A surface that mixes exposed leucines, charged side chains and the backbone of a β-strand poses a chemical problem: a binder must cover the nonpolar groups without leaving buried polar groups unpaired. Here that surface belongs to a polymerase nucleotidyl transferase domain-containing protein from Pseudomonadota, and the binder is a nanobody. All structures and outcomes are computed predictions, which real binding may not follow.

Target sequence: MRAEQSIWFAAFRSELEAWAFRSPLVNGLLIVGSYGRGVPRPDSDIDVMIISQRPEELLTRNDWLELFGHPERIMQETWGVVQSLRVQYLRGPEVEFTVGSPQWVALPLDDGTRKVLQGGALLIYDGLGGAVLKALTASQVSPA

Starting nanobody: EVQLVESGGGLVQAGGSLRLSCVASGITYANAVRAWYRQPPGNERDWVATIYYDLTLYADSVKGRFTVSRDNAKNTLYLQMNSLEPEDTATYYCWDFNNQIWGQGTLVTVSS

Predicted starting complex, target first:
Amino acid sequence: MRAEQSIWFAAFRSELEAWAFRSPLVNGLLIVGSYGRGVPRPDSDIDVMIISQRPEELLTRNDWLELFGHPERIMQETWGVVQSLRVQYLRGPEVEFTVGSPQWVALPLDDGTRKVLQGGALLIYDGLGGAVLKALTASQVSPA
Amino acid sequence: EVQLVESGGGLVQAGGSLRLSCVASGITYANAVRAWYRQPPGNERDWVATIYYDLTLYADSVKGRFTVSRDNAKNTLYLQMNSLEPEDTATYYCWDFNNQIWGQGTLVTVSS
């Protein structure tokens, strides 16, 4: 990871943690993908999974995106039962914020959820009494 | 880069206690999700316990007897095992959910 990339990510992670703790709209938050595994390439996007009991409120209020930098471009996409905001930050990386309801982490795990969590994740916040932690634990396949 | 090293295993009588340690080295997050697994002889690895900050989860078979904890200053994960039974005999492994790595394991043998 390049020095600029590492500095940007450290500040981003810190702001995510603070936001997740104070915002009633954030009920769980993980960084997934290559950043979640701790092995990003220089051109890697940051993949963020947000669990919210009110996902539409997050998706329609874009003010929280500005907590992390200046958005140059925002694109909304739908992925089955979840939606994402893909944000290009000025002098920063592209970040994909995927937002889903607590059903995304409900047991038994959906195959899509299991695949994402099995790939490695950095748990930032669990505001569901351990439900996110339990989903993360359940996603692991016993090693051979 | 990141390594996990378990220690503290050994031979213990049924009803006894043992404390396992897992020291992490390399670039790690202080509050990364960590877990203990165990592999009984001739069997698959089974989940034992998971910890994140002060949140803990336990397999039903160990609940009330085992306690997972961590010391972030030492980058060390612990498993306190009390009221040990012969069925607890296994190689115990720690797991780092973020880096997706295992330690080498530490053998616990519980004799009747």

Numbering is sequential along each chain, rather than by an antibody scheme. Each step modifies the best design so far, called the parent, and every replacement is in the binder.

## Step 1: Y52L

Y52 in CDR2 lies against target L123 and L133 and hydrogen-bonds to the backbone of L123 and I124. Bearing Y52L, the binder is predicted to bind far less strongly. No reliable pose emerges, perhaps because leucine offers neither an aromatic ring nor a polar group for the strand.

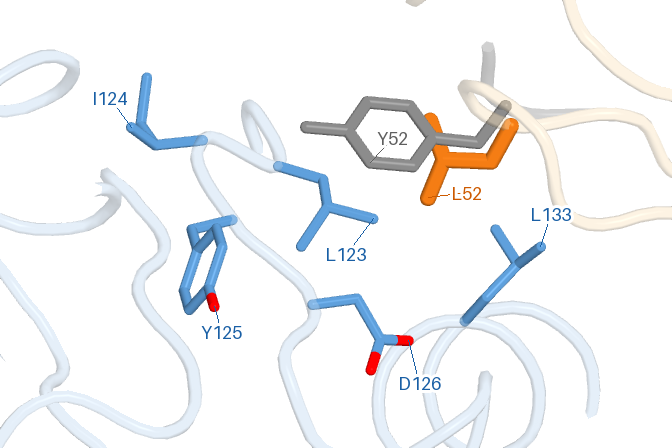
Y52L on the parent's pose near target L123, I124 and L133, with the old side chain gray, the new one orange and target residues blue. Throughout, dashed lines are the polar contacts of just the one model drawn; only those that persist from model to model count as bonds in the text.

## Step 2: L57G and N98D

L57 in CDR2 touches target L133 and K134, while N98 in CDR3 hydrogen-bonds to the backbone of target G36. When both replacements are applied, binding should weaken greatly. The model cannot place this variant with confidence. Glycine removes a nonpolar side chain and aspartate loses the amide donor, so either could be responsible.

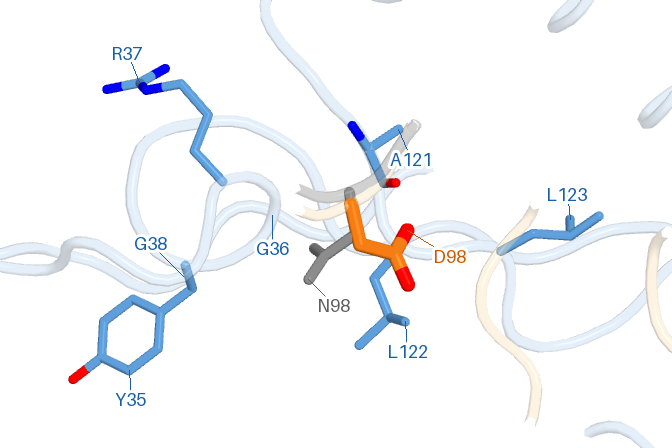
N98D on the parent's pose near target G36, R37 and L122.

## Step 3: Y52M

This replacement again removes the tyrosine between the target's strand and L133. In the Y52M variant, predicted recognition is far poorer. The pose is uncertain, suggesting that a flexible, largely nonpolar chain cannot stand in for a hydrogen-bonding ring.

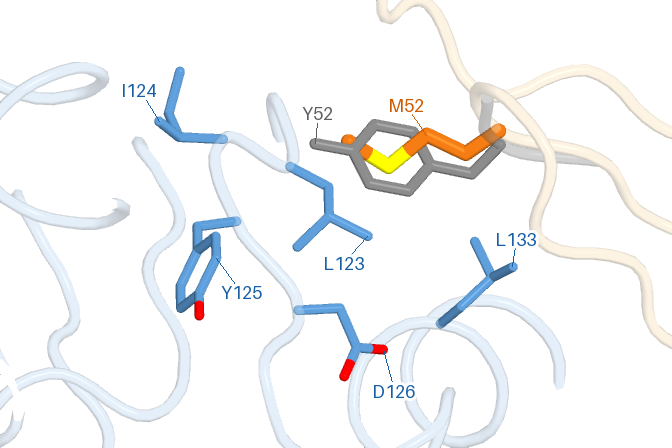
Y52M beside target L123, I124 and L133.

## Step 4: F97W

F97 in CDR3 rests against target L136, T137 and Q140. The F97W complex is expected to be much less tight than the parent's. Without a dependable pose the cause is unclear, although the larger indole may not fit.

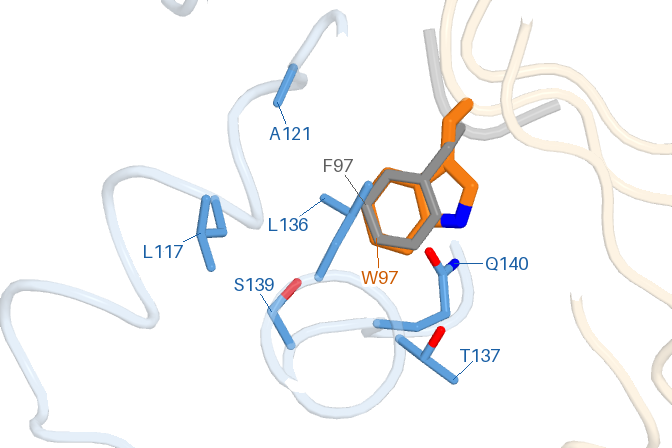
F97W beside target L136, T137 and Q140.

## Step 5: F97W and N98K

Tryptophan is now combined with lysine in place of the asparagine that bonds to target G36. On this prediction, the pair would make binding far weaker. Again no pose is trustworthy. Since F97W alone does as much, little can be learned about the lysine.

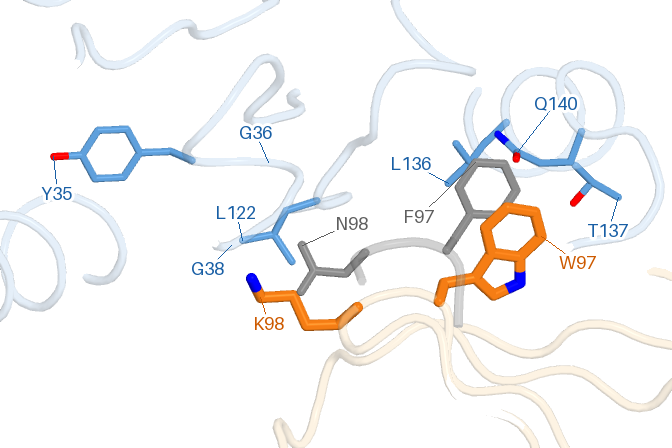
F97W and N98K near target G36, L122, L136 and T137.

## Step 6: Y53R

Y53 in CDR2 only grazes target E17. With Y53R, the binder is predicted to bind far more strongly. R53 forms a salt bridge with E17, probably because its long, positive side chain can reach and complement the carboxylate. This variant becomes the parent.

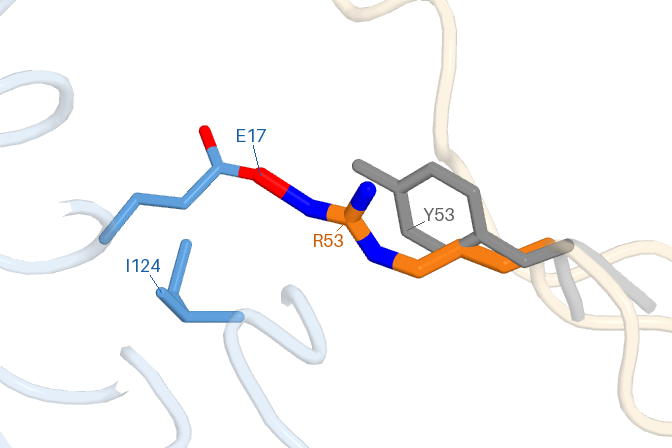
Y53R beside target E17 and I124.

## Step 7: V33A

V33 in CDR1 meets the target's hydrophobic cluster of L123, L133 and L136. When V33A is applied, binding should strengthen. Alanine only brushes L133 and L136, and Y52 loses its hydrogen bond to L123, but the backbone of binder N98 gains one to that of target A121. The smaller side chain may let the loops settle differently against the strand. V33A is carried forward.

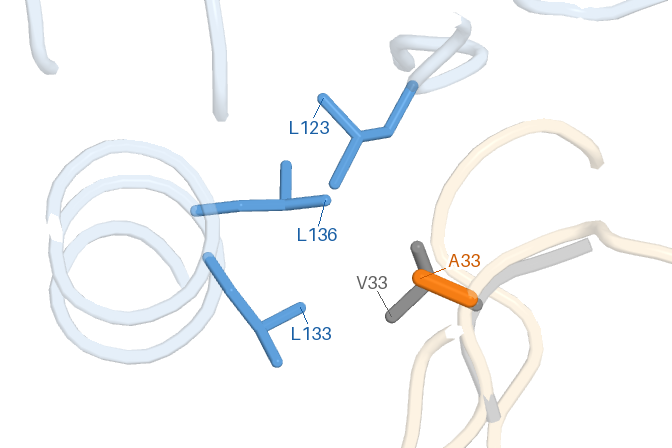
V33A facing target L123, L133 and L136.

## Step 8: Y52H

In the current parent, Y52 touches target L123, D126 and L133 and hydrogen-bonds to the backbone of I124 and Y125. In the Y52H variant, predicted recognition is about the same. Histidine keeps contact with both leucines and bonds to the L123 backbone, while binder R53 gains a bond to the I124 backbone. A ring with a polar group may be what matters here, although leucine and methionine were tested in an earlier parent. Y52 stays.

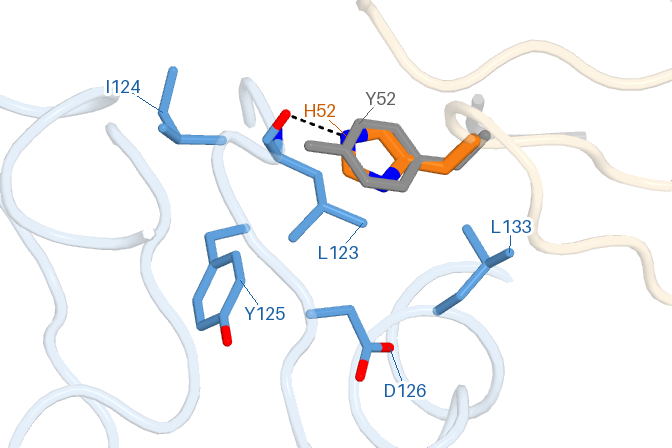
Y52H beside target L123 to D126 and L133.

## Step 9: N99Y

N99 in CDR3 makes only glancing contact with target R37 and G38. The N99Y complex is expected to be about as tight as the parent's. Tyrosine lies against G38, but this apparently peripheral contact brings no clear benefit, and N99 is retained.

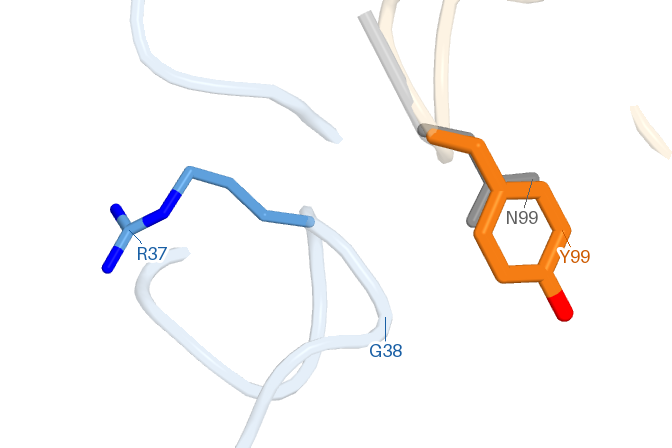
N99Y near target R37 and G38.

## Step 10: L55I and Q100K

L55 in CDR2 touches target D126, and Q100 in CDR3 touches target G120. On this prediction, the two replacements would make binding stronger. I55 adds contacts with G130 and L133, while K100 lies along G119 and G120 and hydrogen-bonds to the Q118 backbone. Lysine suits the carbonyls exposed at a helix end, and isoleucine may cover L133 better, but their contributions cannot be separated. Both enter the parent.

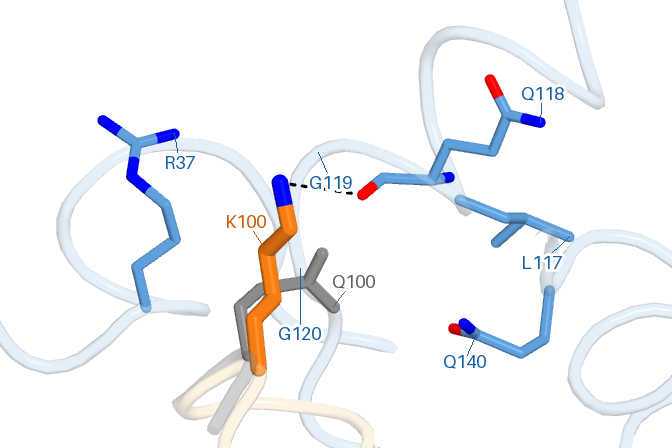
Q100K beside target Q118, G119 and G120.

## Step 11: L57Y

L57 lies against L133 and K134 of the target helix. Bearing L57Y, the binder is predicted to bind far less strongly. Tyrosine keeps only the K134 contact, and in CDR1, T28 loses its bond to target R13 and Y29 its hold on E17. The bulky ring may shift the whole binder. L57 stays.

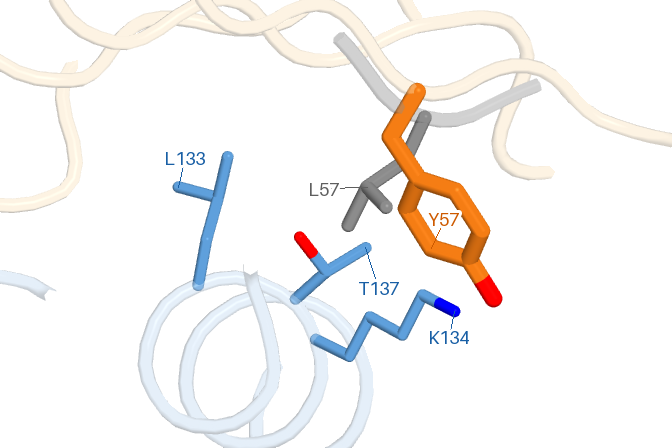
L57Y beside target L133, K134 and T137.

## Step 12: L57M

Methionine now replaces the same leucine against target L133 and K134. With this change, binding should weaken. M57 keeps both contacts and adds T137, so the contacts do not explain the decline. Leucine's shape may simply fit better, and it is retained.

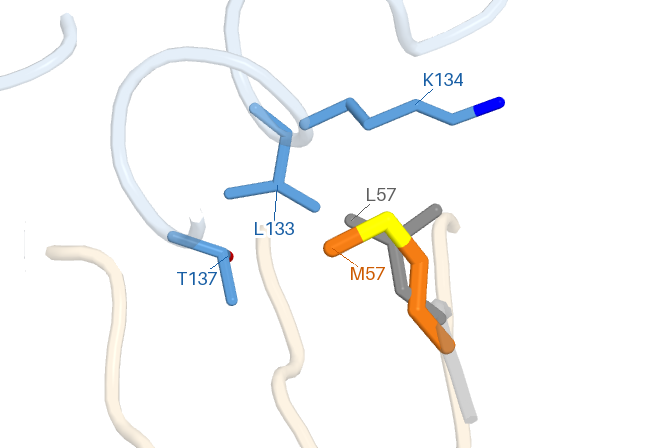
L57M beside target L133, K134 and T137.

## Step 13: W95N

W95 in CDR3 rests against Q140 and P143, near the target's C-terminus. In the W95N variant, predicted recognition is poorer. Asparagine scarcely reaches Q140. Binder Y37 gains contacts with target T137 and V141, and Y29 with F9, but the CDR1 bonds to R13 and E17 disappear. The broad indole probably helps set the binder's orientation, and it stays.

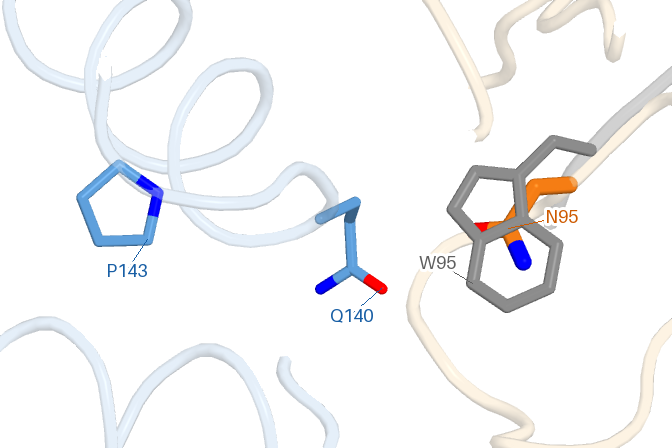
W95N near target Q140 and P143.

## Step 14: Y29F and L57I

Y29 in CDR1 touches target R13, E17, L122 and I124 and hydrogen-bonds to E17, while L57 meets L133 and K134. The variant complex is expected to be less tight than the parent's. F29 retains only R13 and L122, and T28 loses its bond to R13, although I57 adds T137 and K100 reaches target R37. The missing hydroxyl is a plausible cause, but the isoleucine may also contribute. Neither is kept.

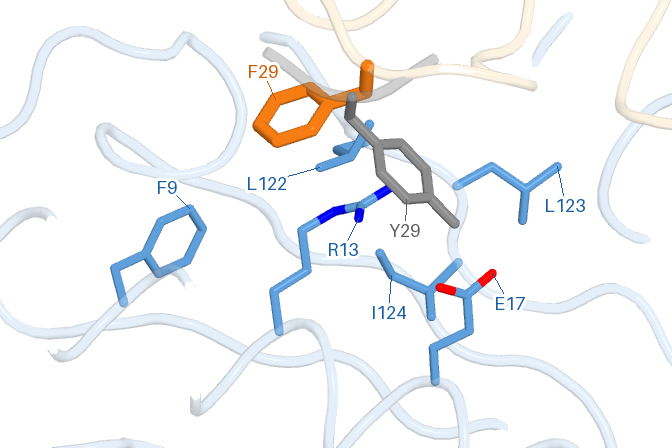
Y29F near target R13, E17, L122 and I124.

## Step 15: Y29L

This replacement removes both the hydroxyl that bonds to target E17 and the ring that meets R13 and L122. On this prediction, Y29L would make binding far weaker. Leucine finds no stable contact, and the T28 bond to R13 is lost. Spanning the target's helix and strand seems to require an aromatic ring, so Y29 stays.

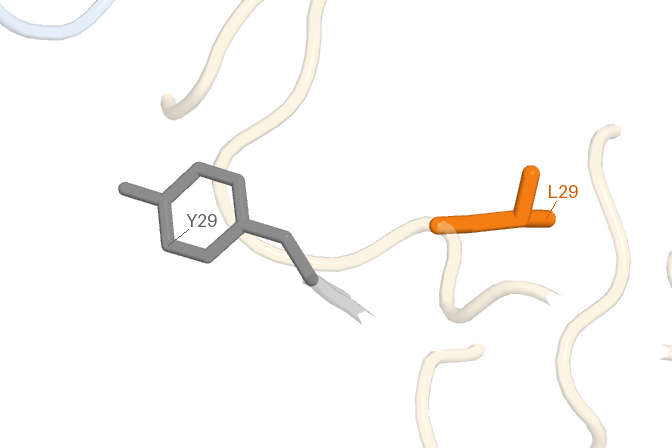
Y29L with the parent laid onto the variant's pose and no target residues drawn.

## Step 16: T28E and N98K

The backbone of T28 in CDR1 hydrogen-bonds to target R13, and N98 now lies against target A121 and L122. Bearing both replacements, the binder is predicted to bind far less strongly. E28 makes no lasting contact, despite the potential for a salt bridge with R13, and K98 keeps only L122. Y29 loses contact with E17 and I124, and Y52 its bond to Y125. Either replacement could be unseating the loops, and neither is kept.

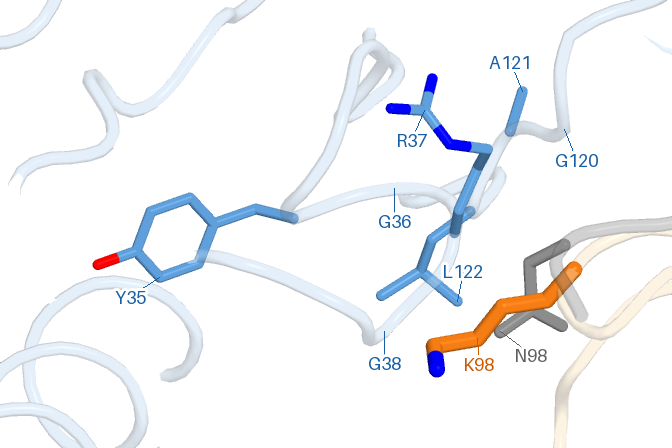
N98K near target G36, R37, A121 and L122.

## What the target asks of a binder

The best design is the parent from step 10, carrying V33A, Y53R, L55I and Q100K. It has a confidently modelled interface and is predicted to bind far better than the starting nanobody.

Final nanobody: EVQLVESGGGLVQAGGSLRLSCVASGITYANAARAWYRQPPGNERDWVATIYRDITLYADSVKGRFTVSRDNAKNTLYLQMNSLEPEDTATYYCWDFNNKIWGQGTLVTVSS

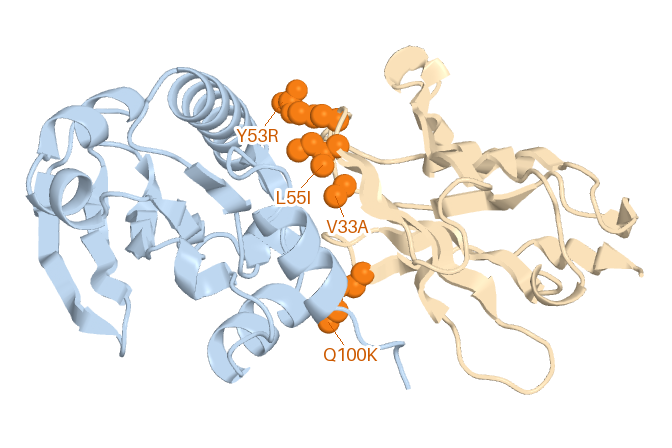
The final complex, with the target pale blue, the binder pale orange and the side chains that differ from the start as orange spheres.

Around target R13 and E17, the predictions favor arginine at binder position 53 for a salt bridge and tyrosine at 29 for ring contact and a hydrogen bond. Along the strand from L122 to D126, they favor a hydrogen-bonding ring at 52, either tyrosine or histidine. The target's hydrophobic helix face is best met by a small alanine at 33, leucine at 57 and phenylalanine at 97, with tryptophan at 95 covering Q140 and P143. Isoleucine at 55 and lysine at 100 are favored as a pair, while position 99 accepts asparagine or tyrosine.

The predictions argue against aliphatic side chains at 29 or 52, larger rings at 57 or 97, methionine at 57 and a small polar residue at 95. Charged residues at 28 and 98 also call for caution, although they were tested only alongside other replacements.